# Shaping a minibinder against a PemK family protein

The surface that the binder covers on this PemK family protein from Bacillota is built from strands, short stretches of helix and the C-terminal loop. It is largely hydrophobic, with exposed backbone groups and several basic side chains. The binder is a helical protein of 85 residues.

Target sequence: MEESLNNAKKSLDKFYEKYCTTDDNKRKLLACDYLKWITIKTKIIYNEKDFRIPENIQIKRGMVFWINFGYNIDEELGGKHPGLVLRIGGKTAIVIPLSTQEPTQEQLKSGTYVEIMKVYNFKNVRRWVNVLNTIPISVQRFDFNSSIGNVKGTELDNINAGMKKSGLWKF

Starting binder: SHWEERVRLYLEYYARHRNDPELREFLARLLLMAAARSSPEGRALLERVFSREELRALYERMKARSEDPESVEEAWRAFEALGSQ

A model of the two together, with the target as the first chain:
Amino acid sequence: MEESLNNAKKSLDKFYEKYCTTDDNKRKLLACDYLKWITIKTKIIYNEKDFRIPENIQIKRGMVFWINFGYNIDEELGGKHPGLVLRIGGKTAIVIPLSTQEPTQEQLKSGTYVEIMKVYNFKNVRRWVNVLNTIPISVQRFDFNSSIGNVKGTELDNINAGMKKSGLWKF
Amino acid sequence: SHWEERVRLYLEYYARHRNDPELREFLARLLLMAAARSSPEGRALLERVFSREELRALYERMKARSEDPESVEEAWRAFEALGSQ
Repeated sequence: MEESLNNAKKSLDKFYEKYCTTDDNKRKLLACDYLKWITIKTKIIYNEKDFRIPENIQIKRGMVFWINFGYNIDEELGGKHPGLVLRIGGKTAIVIPLSTQEPTQEQLKSGTYVEIMKVYNFKNVRRWVNVLNTIPISVQRFDFNSSIGNVKGTELDNINAGMKKSGLWKF
Repeated sequence: SHWEERVRLYLEYYARHRNDPELREFLARLLLMAAARSSPEGRALLERVFSREELRALYERMKARSEDPESVEEAWRAFEALGSQ
């Protein structure tokens, strides 16, 4: 065990050394976000047996949480982003990430993107989902200390329409 | 490819949720759509888990329930084309 720990520490030191000298500020920020995720992931694993959803929060379909998607998923799914809850099953939720990046005309033609017009308690900006980015995750990834919002049922209907068009099942 | 990595991720979730048939059906449908967008390697990953007969049956279920069956048919044709390479 101690050798494995030392190897992990050395790898993170090499990662830091590589990016602390870059003149690309975007890469520095991404490296910082990766290290923050390693800290969060380690804490999630360490606390797994003691994890409880806060007693004052009931996770429901249509709610929006800040979610730690990590870096084991592509760029659109990585990092900390808002996620819309489509279904809850104990400590696992089916969620869809919200993006502020407007889809290209080619992406819009794919038919898998749906615009979300309003997320209550979140910044009033344009947002989109890709129905193919729907994923099941542990609710341990939820940040219960950040903003918690919701969407109207019409937004869920629009997402369902996109899923039916793509041959996916609604929730 | 990005879609190939998605196929790997969804297969992991599929294996973890053996006792939730609705979720497994949703993941299987999502897997077919992702694999169709991926590569011959992504298709091969899917075929390690599902037989060709199971994938055909899945496609027929998706088409039957779709409000845009041409979109589902296009994905199936793309998936089939990956196996000719």

All structures and outcomes here are computed, with each effect inferred by comparing modelled complexes rather than by measurement.

At the start, binder helix 1 lies along target residues Leu132 to Pro136. Helix 2 spans Ile94, Leu132 and the terminal residues Leu168, Trp169 and Phe171, while helix 4 and the following loop reach toward Lys164 and Lys165. Each step mutates the best design so far.

## Step 1: Arg6Val+Asp20Ser

The predicted interaction between the target and the Arg6Val+Asp20Ser variant suffers, and no reliable pose emerges. Arg6, in binder helix 1, hydrogen-bonds to the target's Asn133 and Leu132 backbone, while Asp20, in the following loop, forms a salt bridge with target Arg87. Valine's side chain cannot hydrogen-bond and serine has no charge, so either loss could be responsible.

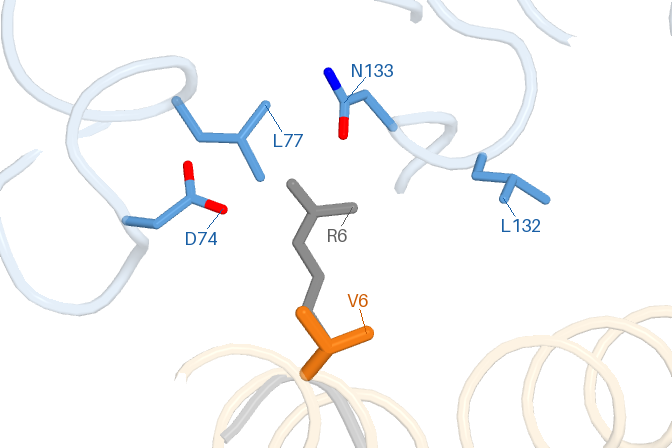
Arg6Val near target Leu132 and Asn133, with the old side chain gray, the new one orange and target residues blue. Here and below, any dashes link polar atoms that lie close in one sampled model; the text goes by what most predictions agree on, which may be fewer bonds.

## Step 2: Arg29Thr+Asp68Glu

Following Arg29Thr+Asp68Glu, predicted affinity is roughly maintained. Threonine in binder helix 2 still rests on target Leu168, and the glutamate in the loop after helix 4 still lies against target Lys165. Binder Glu25 gains contact with target Trp169 as Met62 leaves target Gly167. With the packing at both mutated sites preserved but no predicted gain, the starting design stays.

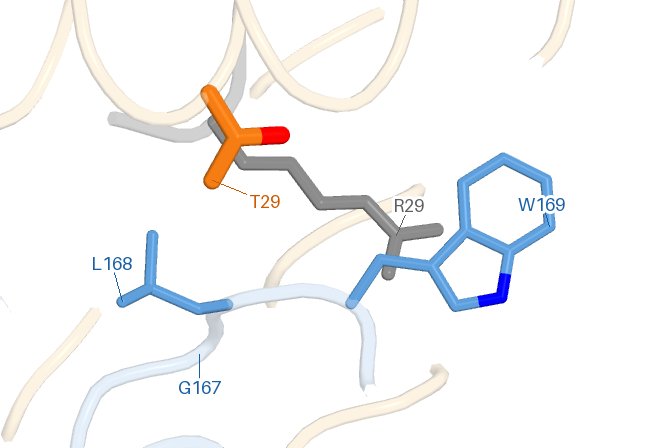
Arg29Thr beside target Gly167, Leu168 and Trp169.

## Step 3: Arg6Leu+Asp68Asn

In the Arg6Leu+Asp68Asn variant, the modelled bond with the target is weaker than in the best design so far, and the binder's placement is uncertain. Leucine, like valine, cannot replace Arg6's hydrogen bonds, which suggests that this site favors a polar donor. However, Asp68Asn also removes a negative charge beside target Lys165 and may contribute.

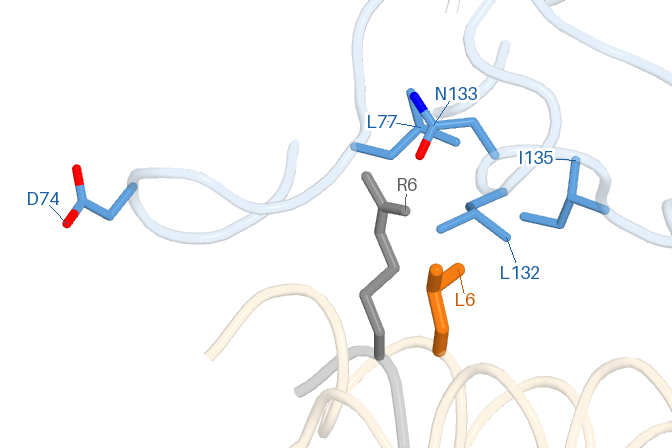
Arg6Leu near target Leu132, Asn133 and Ile135.

## Step 4: Leu23Val+Leu30Phe

With Leu23Val+Leu30Phe, the binder's hold is expected to loosen, and the model settles on no convincing pose. These helix 2 leucines sit against target Ile94 and Leu168, respectively. Both replacements are hydrophobic, so shape is the likely problem: valine may fall short, or the rigid phenyl ring may crowd its neighbors.

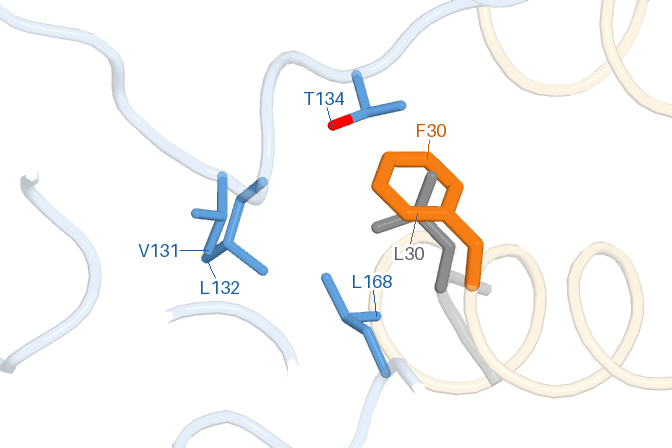
Leu30Phe among target Val131, Leu132, Thr134 and Leu168.

## Step 5: Arg29Tyr+Arg37Met

For Arg29Tyr+Arg37Met, the prediction is poorer binding, with no trustworthy pose. The two helix 2 arginines lean on target Leu168 and Leu132, respectively. Since the step 2 variant tolerates threonine at position 29, losing that charge is an unlikely explanation by itself. Tyrosine's bulk or the change at position 37 may matter more.

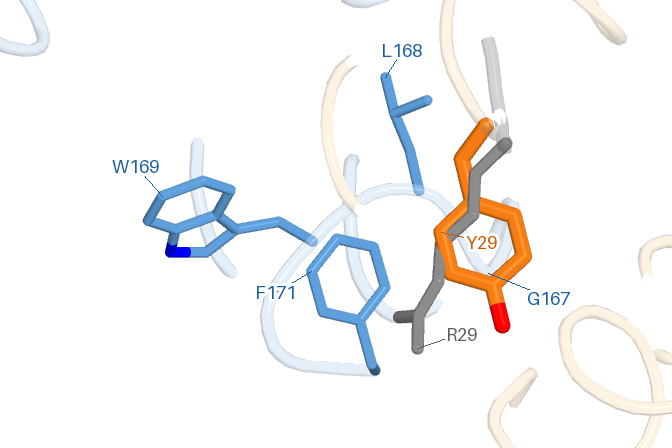
Arg29Tyr beside target Leu168, Trp169 and Phe171.

## Step 6: Leu30Glu+Pro40Gly

The Leu30Glu+Pro40Gly variant interacts less well with the target in the model, and its position is unresolved. Glutamate brings a charge to the spot where binder Leu30 meets target Leu168, and burying a charge is costly. Pro40 has no lasting target contact, although glycine could make binder helix 3 less stable.

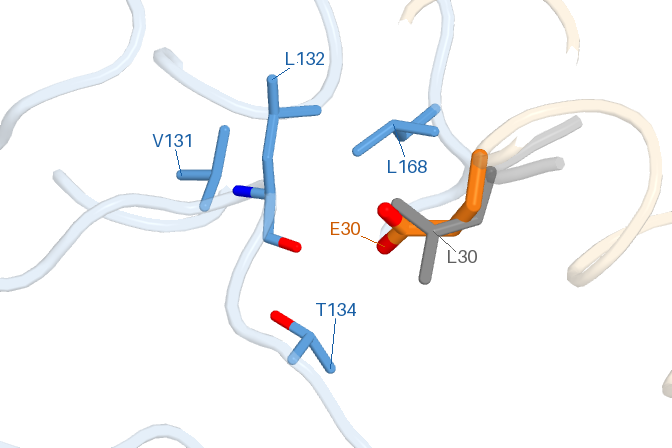
Leu30Glu near target Leu132, Thr134 and Leu168.

## Step 7: Phe26Leu+Ser71Leu

Following Phe26Leu+Ser71Leu, predicted affinity increases greatly. In binder helix 2, Phe26 touches target Thr134, Trp169 and Phe171, whereas leucine nestles against Ile94 and Phe171. In helix 5, Ser71 only grazes target Lys165, but leucine packs against it, plausibly along its hydrocarbon stem.

Binder Tyr13 also gains contact with target Ile135, Leu23 reaches target Pro136, and Glu22 forms a salt bridge with target Arg87. The smaller residue 26 may let the helices seat better, though the mutations cannot be credited separately. Both are carried forward.

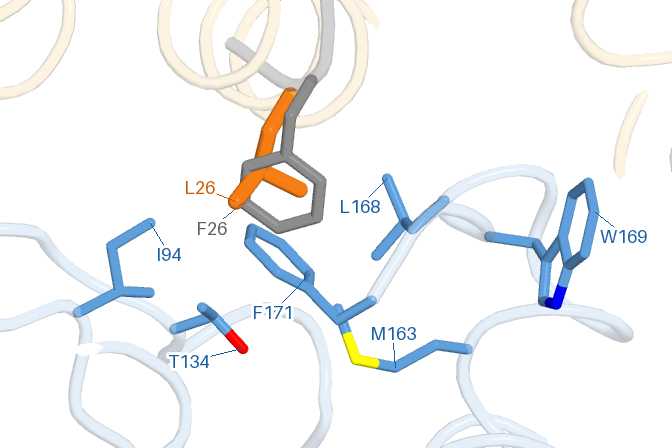
Phe26Leu among target Ile94, Thr134, Trp169 and Phe171.

## Step 8: Leu9Ile+Glu67Asp

In the Leu9Ile+Glu67Asp variant, the computed bond with the target is stronger than in the best design so far. Residue 9, in binder helix 1, only brushes target Ile135 in either form. In the loop, Asp67 stays against target Lys164 but lacks Glu67's salt bridge.

Nearby, binder Arg65 gains packing against target Lys164 and Gly167 and a hydrogen bond to the Leu168 backbone. These additions may outweigh the lost ion pair. Both mutations are kept.

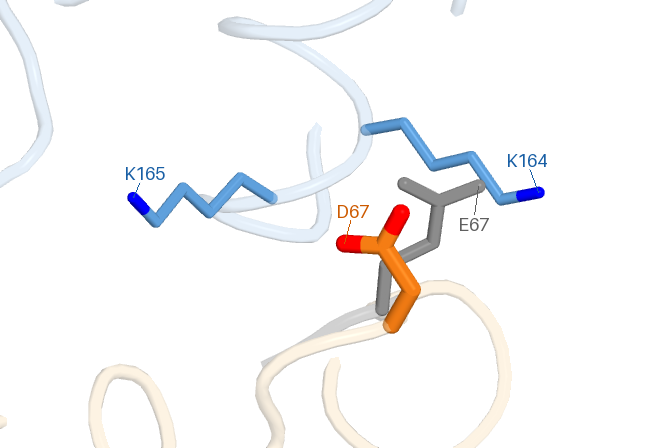
Glu67Asp beside target Lys164 and Lys165.

## Step 9: Met33Asn+Val72Phe

With Met33Asn+Val72Phe, the binder's hold is predicted to loosen sharply. Met33, in helix 2, covers target Leu132, but the shorter, polar asparagine meets Leu168 instead. Residue 72, in helix 5, skims the target around Gly167 before and after. The pose shifts, breaking binder Tyr10's hydrogen bond to target Leu132 and Asp20's salt bridge. Lost hydrophobic cover or added bulk could drive the movement.

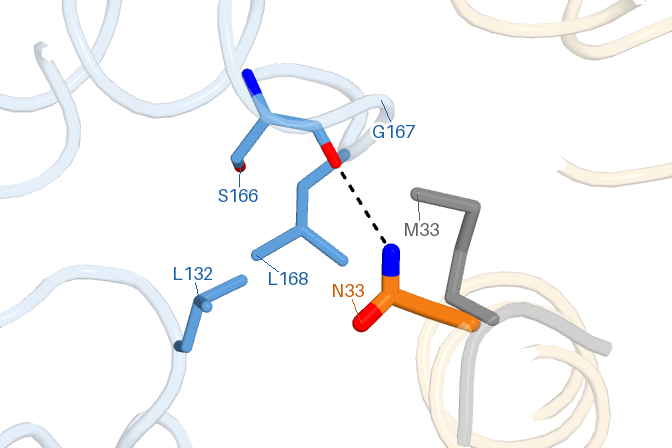
Met33Asn with target Leu132, Gly167 and Leu168.

## Step 10: Leu26Glu+Leu27Tyr

Leu26Glu+Leu27Tyr gives much poorer predicted binding and no dependable pose. In the best design so far, binder Leu26 fits among target Ile94, Trp169 and Phe171, and Leu27 rests on target Pro136. A carboxylate is probably ill suited to this nonpolar pocket, and tyrosine may be too large next door.

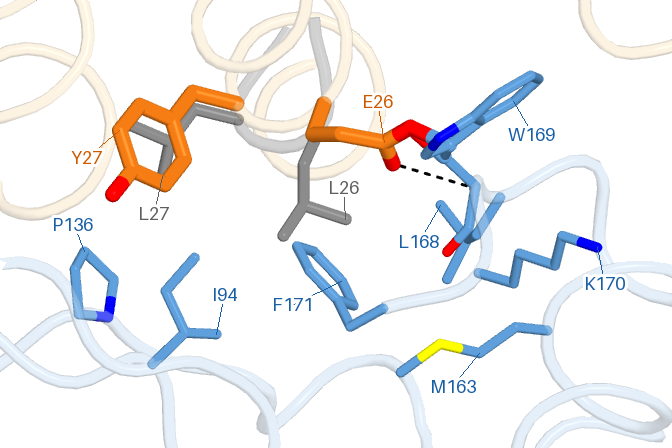
Leu26Glu+Leu27Tyr near target Ile94, Pro136, Trp169 and Phe171.

## Step 11: His17Asn+Leu30Gln

The modelled interaction with the His17Asn+Leu30Gln variant suffers badly. In the loop after binder helix 1, asparagine trades His17's packing on target Thr92 for a hydrogen bond. Gln30 abandons leucine's place among target Leu132, Thr134 and Leu168, moving to Trp169 and Phe171 and bonding to the Trp169 backbone. The pose shifts, and the new hydrogen bonds apparently fail to repay the lost contacts.

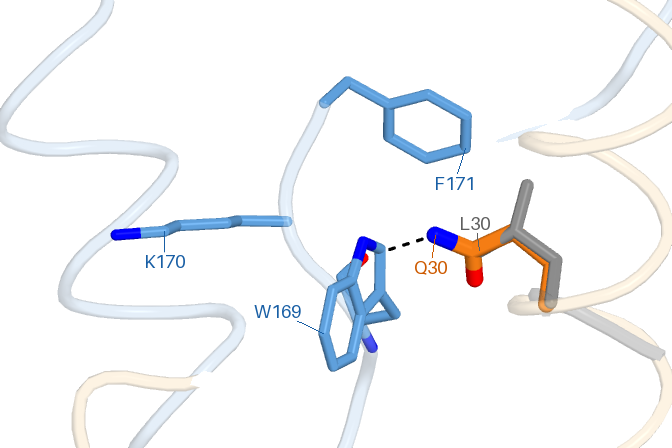
Leu30Gln beside target Trp169, Lys170 and Phe171.

## Step 12: Tyr10His+Ser66Gln

Following Tyr10His+Ser66Gln, computed affinity decreases steeply. Tyr10, in binder helix 1, packs against target Ile135 and hydrogen-bonds to the backbone of Leu132 and Thr134. Histidine keeps only the packing, perhaps because it is shorter. In the loop, Gln66 moves serine's backbone hydrogen bond from target Lys165 to Lys164, and binder Arg65 loses its packing on Lys164 and Gly167. Either region could account for the decline.

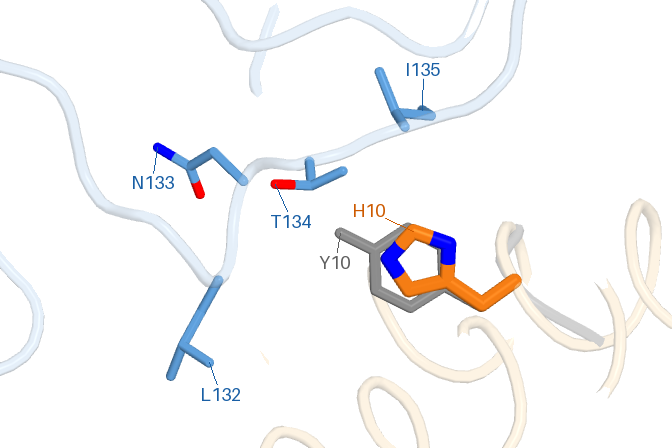
Tyr10His along target Leu132, Asn133, Thr134 and Ile135.

## Step 13: Tyr10Ile+Met62Asp

In the Tyr10Ile+Met62Asp variant, the predicted bond is far weaker than in the best design so far. Binder Ile10 makes no hydrogen bonds to the target and moves to its Pro136. In helix 4, Asp62 gives up methionine's packing on target Gly167 and scarcely reaches Trp169. The pose shifts and the salt bridges to target Arg87 break, suggesting that one or both original residues help position the whole binder.

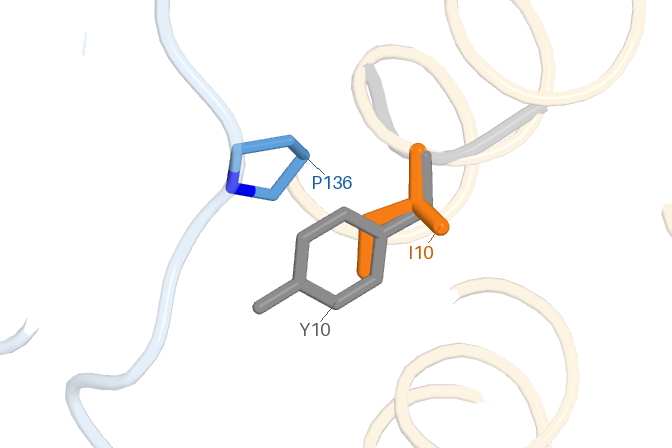
Tyr10Ile beside target Pro136.

## Step 14: Asp20Tyr+Glu25Trp

With Asp20Tyr+Glu25Trp, the hold is expected to loosen markedly, and the pose is uncertain. Tyrosine cannot reproduce binder Asp20's salt bridge with target Arg87, and tryptophan adds bulk where Glu25, in helix 2, meets target Trp169. Together with step 1, this points to a preference for an acid at position 20, although neither step tests it alone.

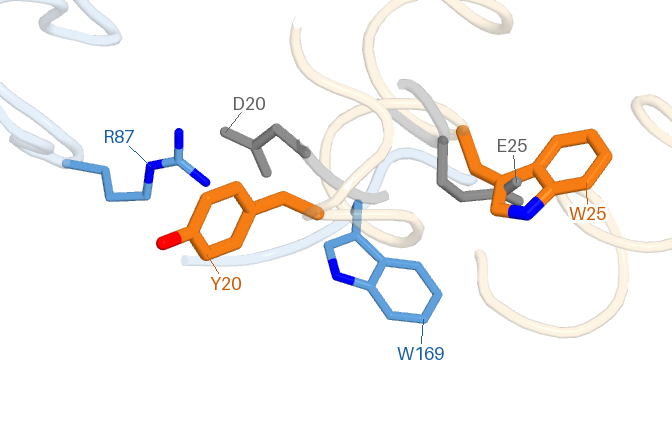
Asp20Tyr+Glu25Trp with target Arg87 and Trp169.

## Step 15: Glu25Gln+Arg29Lys

For Glu25Gln+Arg29Lys, the model indicates poorer binding. Binder Gln25 no longer stays against target Trp169. Lys29 keeps arginine's packing on target Leu168, but loses Trp169 and switches its backbone hydrogen bond from Gly167 to Leu168. Binder Arg65 loses the contacts it gained in step 8, possibly because lysine competes for the same backbone group. Even conservative mutations can thus rearrange their neighbors.

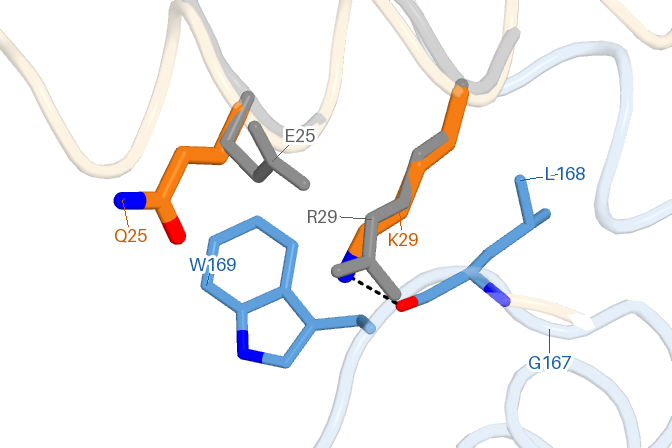
Glu25Gln+Arg29Lys near target Gly167, Leu168 and Trp169.

## Step 16: Met62His+Asp68Trp

The computed interaction with the Met62His+Asp68Trp variant suffers severely. Binder His62 loses methionine's contact with target Gly167, and Trp68 leaves target Lys165 for Lys164 and Trp169. The pose shifts, costing Tyr10's hydrogen bond to target Leu132 and Asp20's salt bridge. The large indole may gain local packing at the expense of the overall fit, though His62 could share the blame.

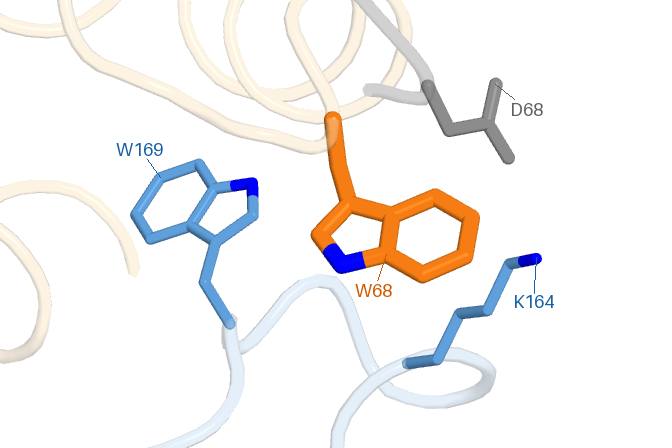
Asp68Trp beside target Lys164 and Trp169.

## Step 17: Tyr10Phe+Tyr13Arg

Following Tyr10Phe+Tyr13Arg, predicted affinity falls greatly, and the binder cannot be placed with confidence. Phenylalanine lacks the hydroxyl with which binder Tyr10 can bond to the target backbone. Arginine replaces the Tyr13 ring, one helical turn away, that covers target Ile135 and Pro136. Every replacement tried at position 10 lacks that hydroxyl, which suggests it matters, though each comes with a second mutation.

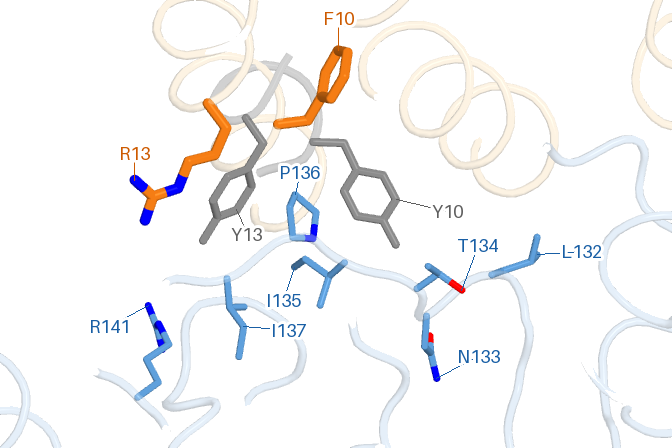
Tyr10Phe+Tyr13Arg near target Leu132, Thr134, Ile135 and Pro136.

## The resulting design

The best design overall comes from step 8 and carries Leu9Ile+Phe26Leu+Glu67Asp+Ser71Leu. It is predicted to bind far better than the starting design, with a confidently modelled interface.

Final binder: SHWEERVRIYLEYYARHRNDPELRELLARLLLMAAARSSPEGRALLERVFSREELRALYERMKARSDDPELVEEAWRAFEALGSQ

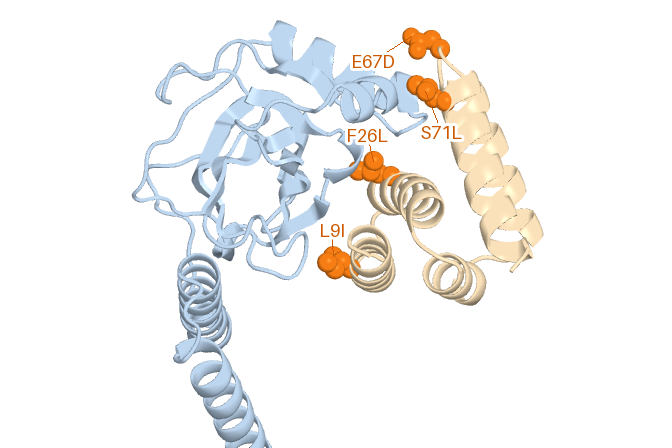
The final complex, with the target pale blue, the binder pale orange and side chains that differ from the start as orange spheres.

## What this target wants from a binder

Because the mutations come in pairs, preferences at single positions remain inferences. At the center, the predictions favor medium-sized aliphatic side chains: binder leucines 23, 26, 27 and 30, with Met33, covering target Ile94, Leu132, Pro136, Leu168, Trp169 and Phe171. Along helix 1, they favor Arg6 and Tyr10 as hydrogen-bond donors to the target's Leu132 to Thr134 stretch, and the Tyr13 ring over Ile135 and Pro136.

At the edges, the models favor acids at binder positions 20 and 22 facing target Arg87, and Glu25 and Arg29 against target Trp169. Around target Lys164 to Leu168, they favor packing and backbone hydrogen bonds from binder Met62, Arg65, Ser66 and Leu71, with Asp67 and an acid at position 68.

The predictions argue against polar, charged or bulkier residues in the hydrophobic center, against removing the helix 1 donors or the acid at position 20, and against adding large rings at the rim. New contacts that come with a displaced binder consistently accompany weaker predicted binding.